How does a small helical protein grip a surface where aromatic rings sit among charged side chains and exposed backbone? This site on a DUF488 domain-containing protein from Cyanobacteriota poses that problem: a binder has to cover nonpolar groups without leaving their polar neighbours unpartnered.

Target sequence: MLTSYYAVTPPETPGAICISRGMPHRTRYRRYWPLAPGKWFKSVSRATYLSRYRTILDALDPERVWAELYELAAGAEPILLCFESPQGFCHRRLAARWLASNLGVTVPEGRLENGRRITVAPW

Starting minibinder, 84 residues: HHHHHHHHRNMTVADMFEYGRELYRDVRREARGLSDDEKQDLAEEAFDEFEDVINLNNFTSREINRIMDFFMDRYKPFFTRALH

The two are predicted to dock like this:
């Protein structure tokens, strides 16, 4: 499983999954709403954002989320997508750390290039 | 507490689909003659209300995903700008 962002991940990319509230104009990604931030995401401080997103994650079962993401990816490795570049603040890093810590797995930032996985950050 | 949404407790997934269809009909009727920006604002208000109703109920992660996909597939023409 990877995290990535829309600018380097076309909609037809195997395992591409939207976990933001919206997606790029005129695109169609598969989506996984339970990992999306709430409606507050543009209107709060970073500290409040971190606190509220933790509350969302605390209400989820990480083993069930993992299984559902793999089912949604339809035999590909899931790639969890948001808008921000790897240098930007994004909830995908929090989701990746949450999955990694609870399941003993690795969910790095990366992308597919010519069908090959490229790892950019370990989170 | 969301007591304005109190009558939307104990809903099934099918109840959410019916509620979503009713809400969508109302939004489409109200959107007649509006600009694209006004249509998007109306759709964002409907989304906020729809999400509030989801949060009043005890849906599983899989059920939430089904419910939200249903909503977004209908409202996609209204979101000319990204929701992010």

Every structure and outcome here comes from computation, and none from an experiment. Each step makes a change to the template, meaning the best binder so far, and is judged against it.

Which direction does the predicted affinity move with Asn65Lys?

Prediction: Sharply downward. Asn65, on binder helix 4, lies against target Tyr32 and hydrogen-bonds to the backbone of target Trp33. With lysine, the binder cannot be placed reliably. A long, positive side chain probably fits poorly so close to the target's backbone. The template keeps asparagine.

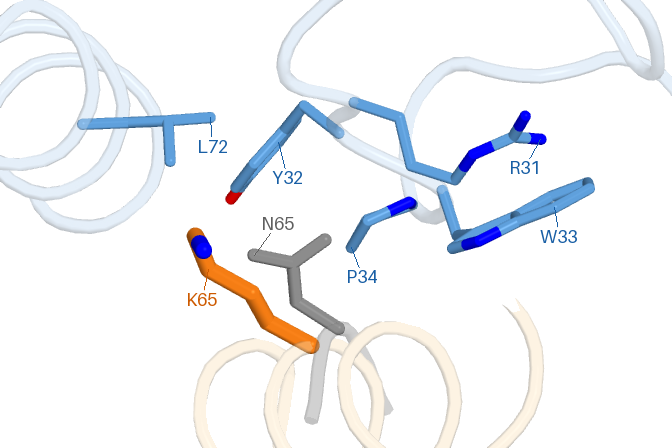
Asn65Lys, with the variant laid onto the earlier pose, shows the old side chain in gray, the new in orange, and target Arg31, Tyr32, Trp33 and Pro34 in blue. Each close-up shows one of several predicted models, with close polar atoms joined by dashes; the text follows the consensus of the predictions, so the two can differ.

If Arg62Ile were made, would you expect a stronger or weaker binder?

Prediction: Neither; comparable to before. On helix 4, Arg62 forms salt bridges with target Glu68 and Glu71. Isoleucine gives these up but still rests against Glu68, suggesting that the charge pairing adds little here. The change is not kept.

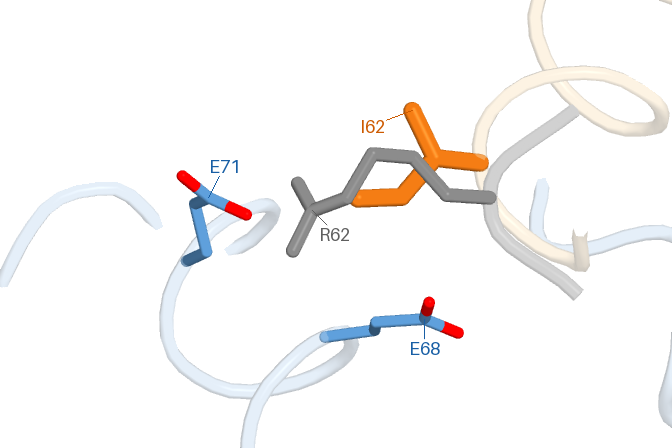
Arg62Ile is shown beside target Glu68 and Glu71.

Is the effect of Thr80Tyr on modelled affinity positive, negative, or null?

Prediction: Positive. Thr80, late in helix 4, hydrogen-bonds through its backbone to target His25, whereas tyrosine only grazes that residue. These contacts do not explain the gain. Tyr80 enters the template.

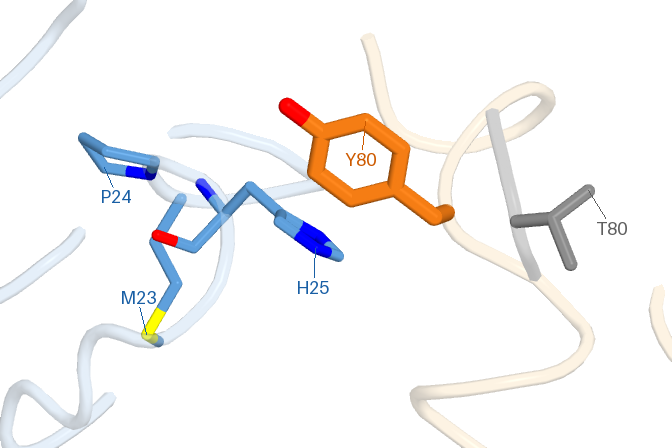
Thr80Tyr appears with target Met23, Pro24 and His25, the old binder laid onto the new pose.

Which way does Asn55Gln move the computed affinity?

Prediction: Downward. Neither amide at this helix 3 position keeps a lasting contact with the target, so the interface does not reveal why an extra methylene hurts. Asn55 stays.

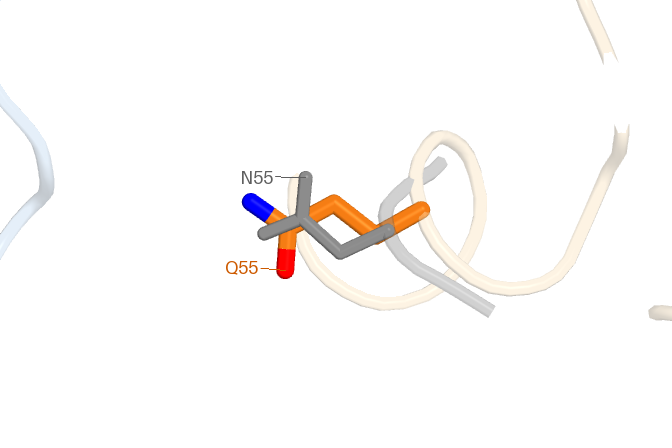
Asn55Gln is shown with no target residue close enough to draw.

Would you expect Glu51Trp to give a stronger or weaker binder?

Prediction: Much weaker. Glu51, on helix 3, forms a salt bridge with target Arg21, and the tryptophan variant has no dependable bound arrangement. Lost charge pairing and added bulk may both contribute. The template retains glutamate.

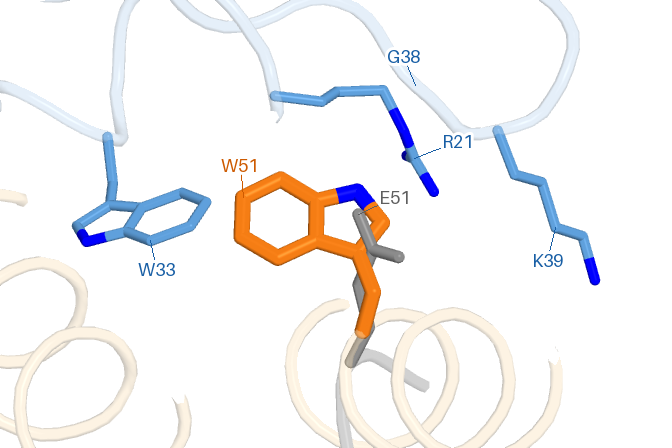
Glu51Trp is shown with target Arg21, Trp33, Gly38 and Lys39.

Does Lys76Gln have a positive, negative, or null effect on predicted affinity?

Prediction: Positive. Lys76, on helix 4, only brushes target Arg28, while glutamine hydrogen-bonds to target Arg31. The backbone of binder His84 also gains a hydrogen bond to target Lys42. A neutral amide plausibly suits these arginines better than another positive charge. Gln76 is carried forward.

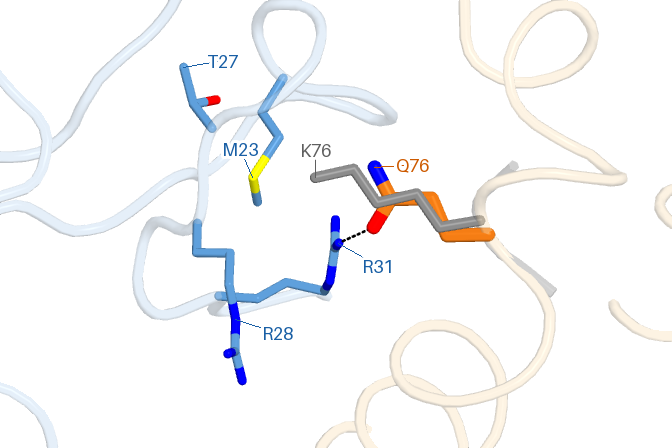
Lys76Gln appears among target Met23, Thr27, Arg28 and Arg31.

In which direction does Arg62Leu take the modelled affinity?

Prediction: Downward. Leucine loses the salt bridge to target Glu71 and hardly reaches target Glu68, while binder Ser61 loses its hydrogen bond to Glu68. Since uncharged isoleucine kept the packing and was tolerated in an earlier template, lost contact around Glu68 is a likelier cause than lost charge. Arg62 remains.

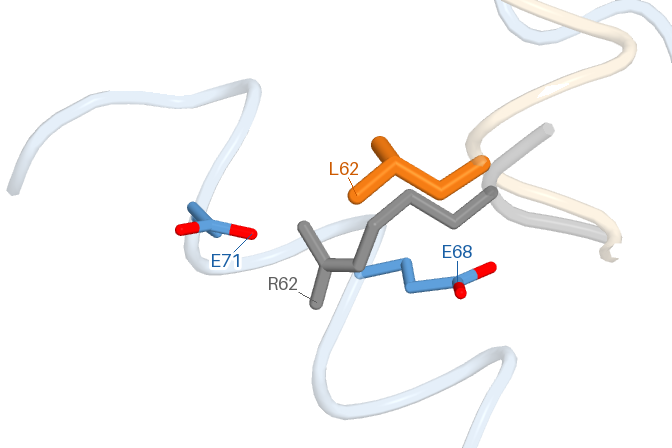
Arg62Leu is shown beside target Glu68 and Glu71.

If Met68Tyr were made, would the predicted binding be stronger or weaker?

Prediction: Far weaker. Methionine and tyrosine at this helix 4 position both press against target Trp33, so the contacts alone give no reason. A rigid, wide ring may fit less well than a flexible chain. Met68 stays.

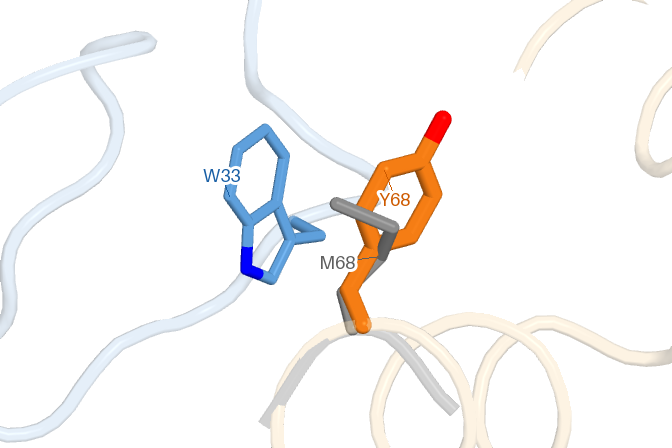
Met68Tyr is shown with target Trp33.

Is the computed effect of Leu83Phe on affinity positive, negative, or null?

Prediction: Negative. Leu83, at the end of helix 4, nestles against target Arg21 and Gly22; phenylalanine finds no stable contact. Binder Ile64 gains packing against target Trp33, but binder Met72 loses it, among other losses. The ring may be too large for this spot, and the template keeps leucine.

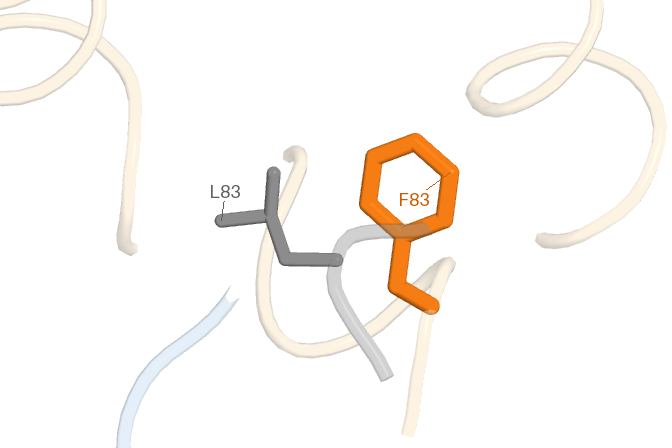
Leu83Phe is shown with the old binder laid onto the new pose and no target residue near enough to draw.

Where does the predicted affinity go with Ser61Thr?

Prediction: Upward. On helix 4, threonine preserves serine's packing against target Pro34 and its hydrogen bond to target Glu68. Elsewhere, binder Asp48 gains a salt bridge to target Lys39, binder Tyr80 loses packing against target His25, and the backbone bond to target Lys42 passes from binder His84 to Arg81. The added methyl may improve the fit while leaving the hydroxyl available. Thr61 joins the template.

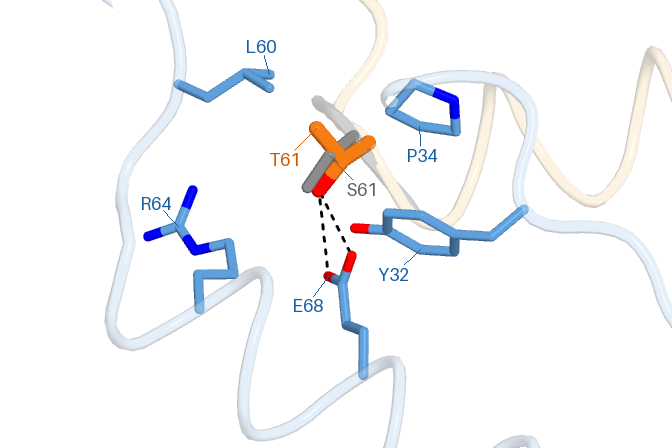
Ser61Thr appears with target Tyr32, Pro34, Leu60, Arg64 and Glu68.

Would Met68Leu make a stronger or weaker binder in the model?

Prediction: Much weaker. Leucine still meets target Trp33 and also reaches Arg31. Although some contacts form elsewhere, binder Thr61 loses target Pro34 and Glu68, and binder Asp48 loses its salt bridge to target Lys39. Together with the tyrosine result, this suggests that methionine's slender, unbranched shape helps seat the helix. The change is dropped.

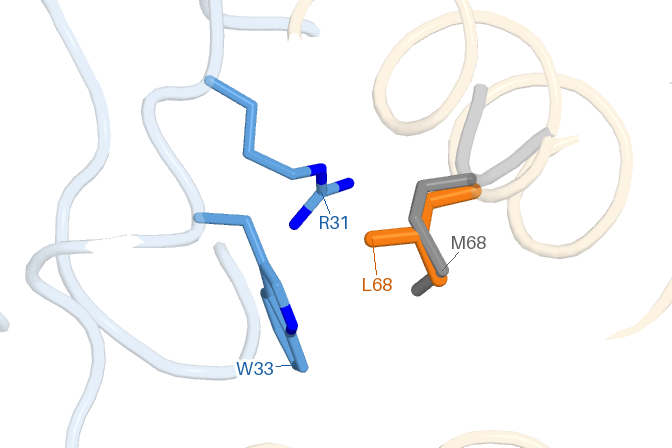
Met68Leu appears with target Arg31 and Trp33, the old binder laid onto the new pose.

Is Asp69Asn positive, negative, or null for predicted affinity?

Prediction: Positive. Asp69, on helix 4, forms a salt bridge with target Arg31; asparagine instead lies against that arginine and hydrogen-bonds to its backbone. Binder Glu51 and Tyr80 also gain packing against target Trp33 and His25, respectively. Unlike a carboxylate, an amide can donate a hydrogen bond, which may account for the gain. Asn69 is adopted.

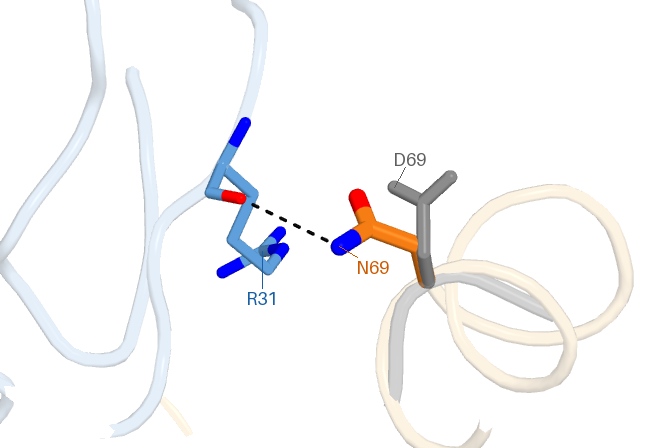
Asp69Asn is shown beside target Arg31.

Which direction does the computed affinity move with Phe47Leu?

Prediction: Downward. Phe47, on helix 3, rests against target Trp33, whereas leucine merely skims target Arg21. Binder Met72 and Leu83 lose Trp33 too, and new polar contacts with target Arg31 apparently do not compensate. The phenyl ring may organize the nonpolar cluster around the tryptophan. Phe47 stays.

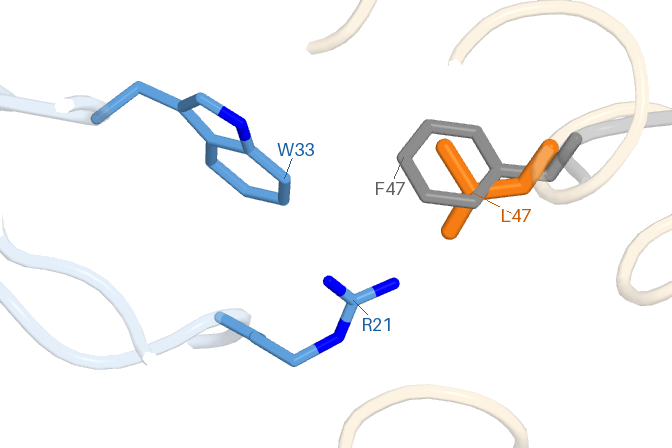
Phe47Leu is shown with target Arg21 and Trp33.

With Glu51Asp, would you expect stronger or weaker binding?

Prediction: Far weaker. Aspartate keeps the salt bridge to target Arg21 and the packing against target Trp33, even adding a hydrogen bond to the latter. However, binder Asp48 switches from target Lys39 to Arg21, and binder Met72 and Leu83 come away from Trp33. The shorter acid may reach its partners only by shifting the wider interface. The template keeps Glu51.

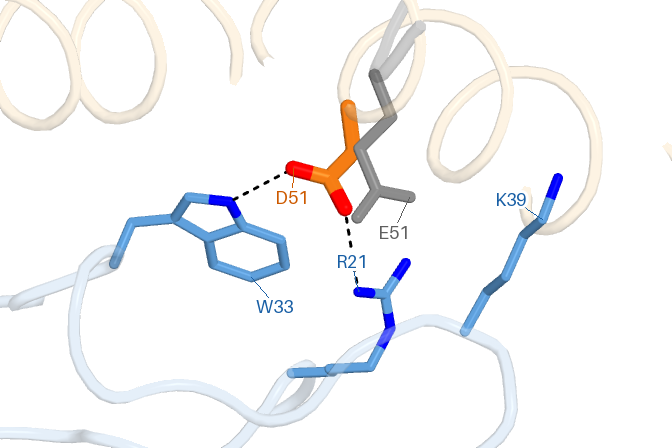
Glu51Asp appears with target Arg21, Trp33 and Lys39.

Is the effect of Leu23Ile on modelled affinity positive, negative, or null?

Prediction: Null. Neither side chain at this helix 2 position has a persistent contact with the target, which is consistent with an exchange of nonpolar isomers mattering little. The template is unchanged.

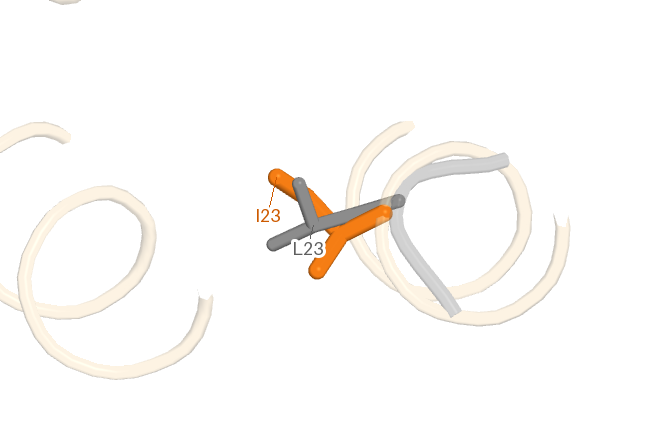
Leu23Ile is shown with no target residue within drawing distance.

Which way does the predicted affinity shift with Ala82Pro?

Prediction: Steeply downward. Ala82, near the end of helix 4, has no lasting target contact in the template, and proline only brushes target Lys42. Nearby binder residues gain contacts, but binder Asp48 loses its salt bridge to target Lys39, and binder Glu51 and Met72 lose packing against target Trp33. Proline lacks the backbone NH used in helical hydrogen bonds, so it may distort this end. Alanine is retained.

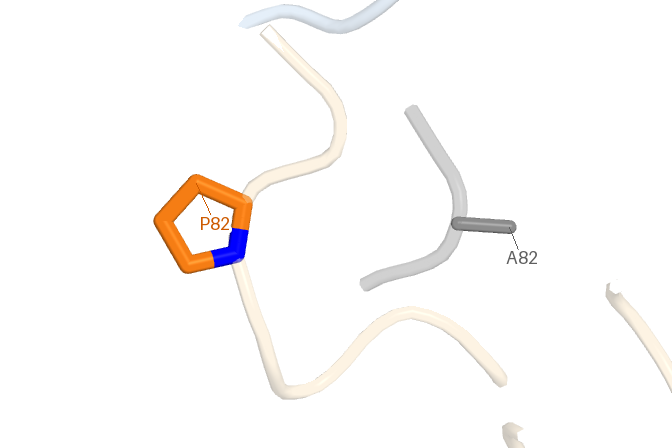
Ala82Pro is shown with the old binder laid onto the new pose and no target residue close enough to draw.

If Asn65Thr were made, would the modelled binder be stronger or weaker?

Prediction: Neither; about as before. Asn65 now hydrogen-bonds to the backbone of target Arg31 and Trp33 and lies against Tyr32 and Pro34. Threonine keeps only Tyr32. Amid other shifts, binder Ile64 gains packing against target Trp33 and Pro34, perhaps offsetting the losses. Given the lysine result, compactness may matter more than those particular bonds. The template keeps Asn65.

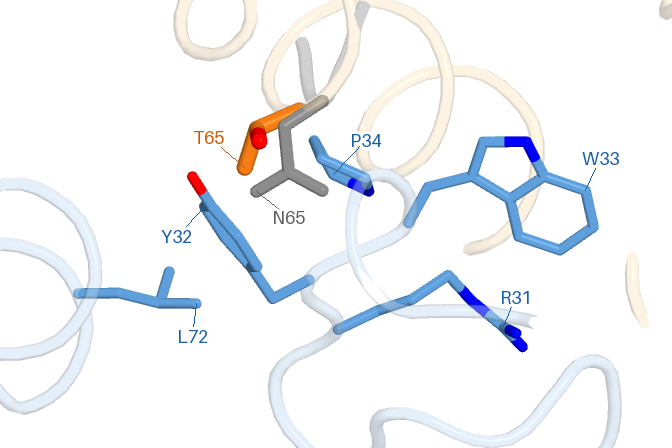
Asn65Thr appears with target Arg31, Tyr32, Trp33 and Pro34.

Does Thr61His have a positive, negative, or null effect on computed affinity?

Prediction: Strongly negative. Histidine retains contact with target Pro34 and Glu68 and adds a hydrogen bond to target Tyr32. Yet binder Asn65 and Asn69 lose their bonds to the backbone of target Arg31, and Asn65 loses target Pro34. The larger ring may lever the neighbouring helical turns out of position, outweighing the new contacts. Thr61 stays.

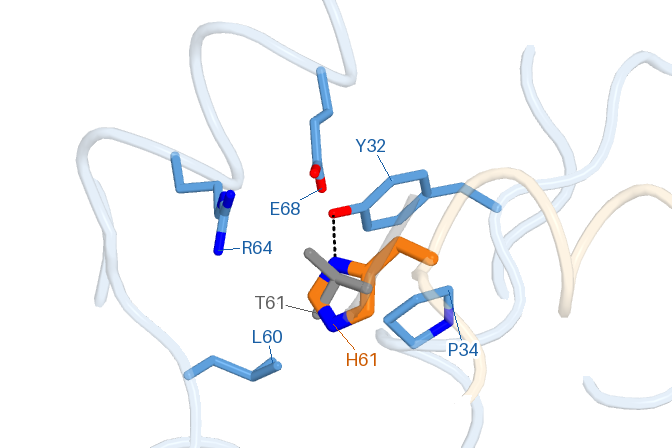
Thr61His appears with target Tyr32, Pro34, Leu60, Arg64 and Glu68.

Which design is best overall?

It combines Thr80Tyr, Lys76Gln, Ser61Thr and Asp69Asn, and is predicted to bind far better than the start, with a confidently modelled interface.

Final sequence: HHHHHHHHRNMTVADMFEYGRELYRDVRREARGLSDDEKQDLAEEAFDEFEDVINLNNFTTREINRIMNFFMDRYQPFFYRALH

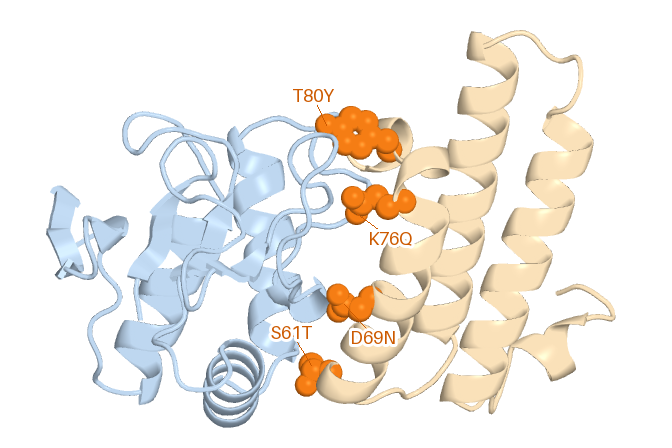
The final complex shows the target in pale blue and the binder in pale orange, with side chains that differ from the start as orange spheres.

What does this target want from a binder?

The predictions favor a nonpolar cluster around target Trp33, built from binder Phe47, Met68, Met72 and Leu83. Of the side chains tried, an aromatic ring does best at 47, flexible methionine at 68, and leucine at 83. Alongside, binder Glu51 pairs with target Arg21, where length appears to matter, and binder Asp48 and Asp52 pair with target Lys39.

Along binder helix 4, they favor neutral amides at 69 and 76 facing target Arg31, a compact polar residue at 65, threonine at 61, a side chain at 62 that packs against target Glu68, and tyrosine at 80 near target His25. They disfavor bulky replacements at binder positions 51, 61, 65, 68 and 83, leucine at 47, 62 or 68, a shortened acid at 51, proline at 82 and, for unclear reasons, glutamine at 55. A new local contact is no guarantee of a predicted gain when it comes with losses across the rest of the interface.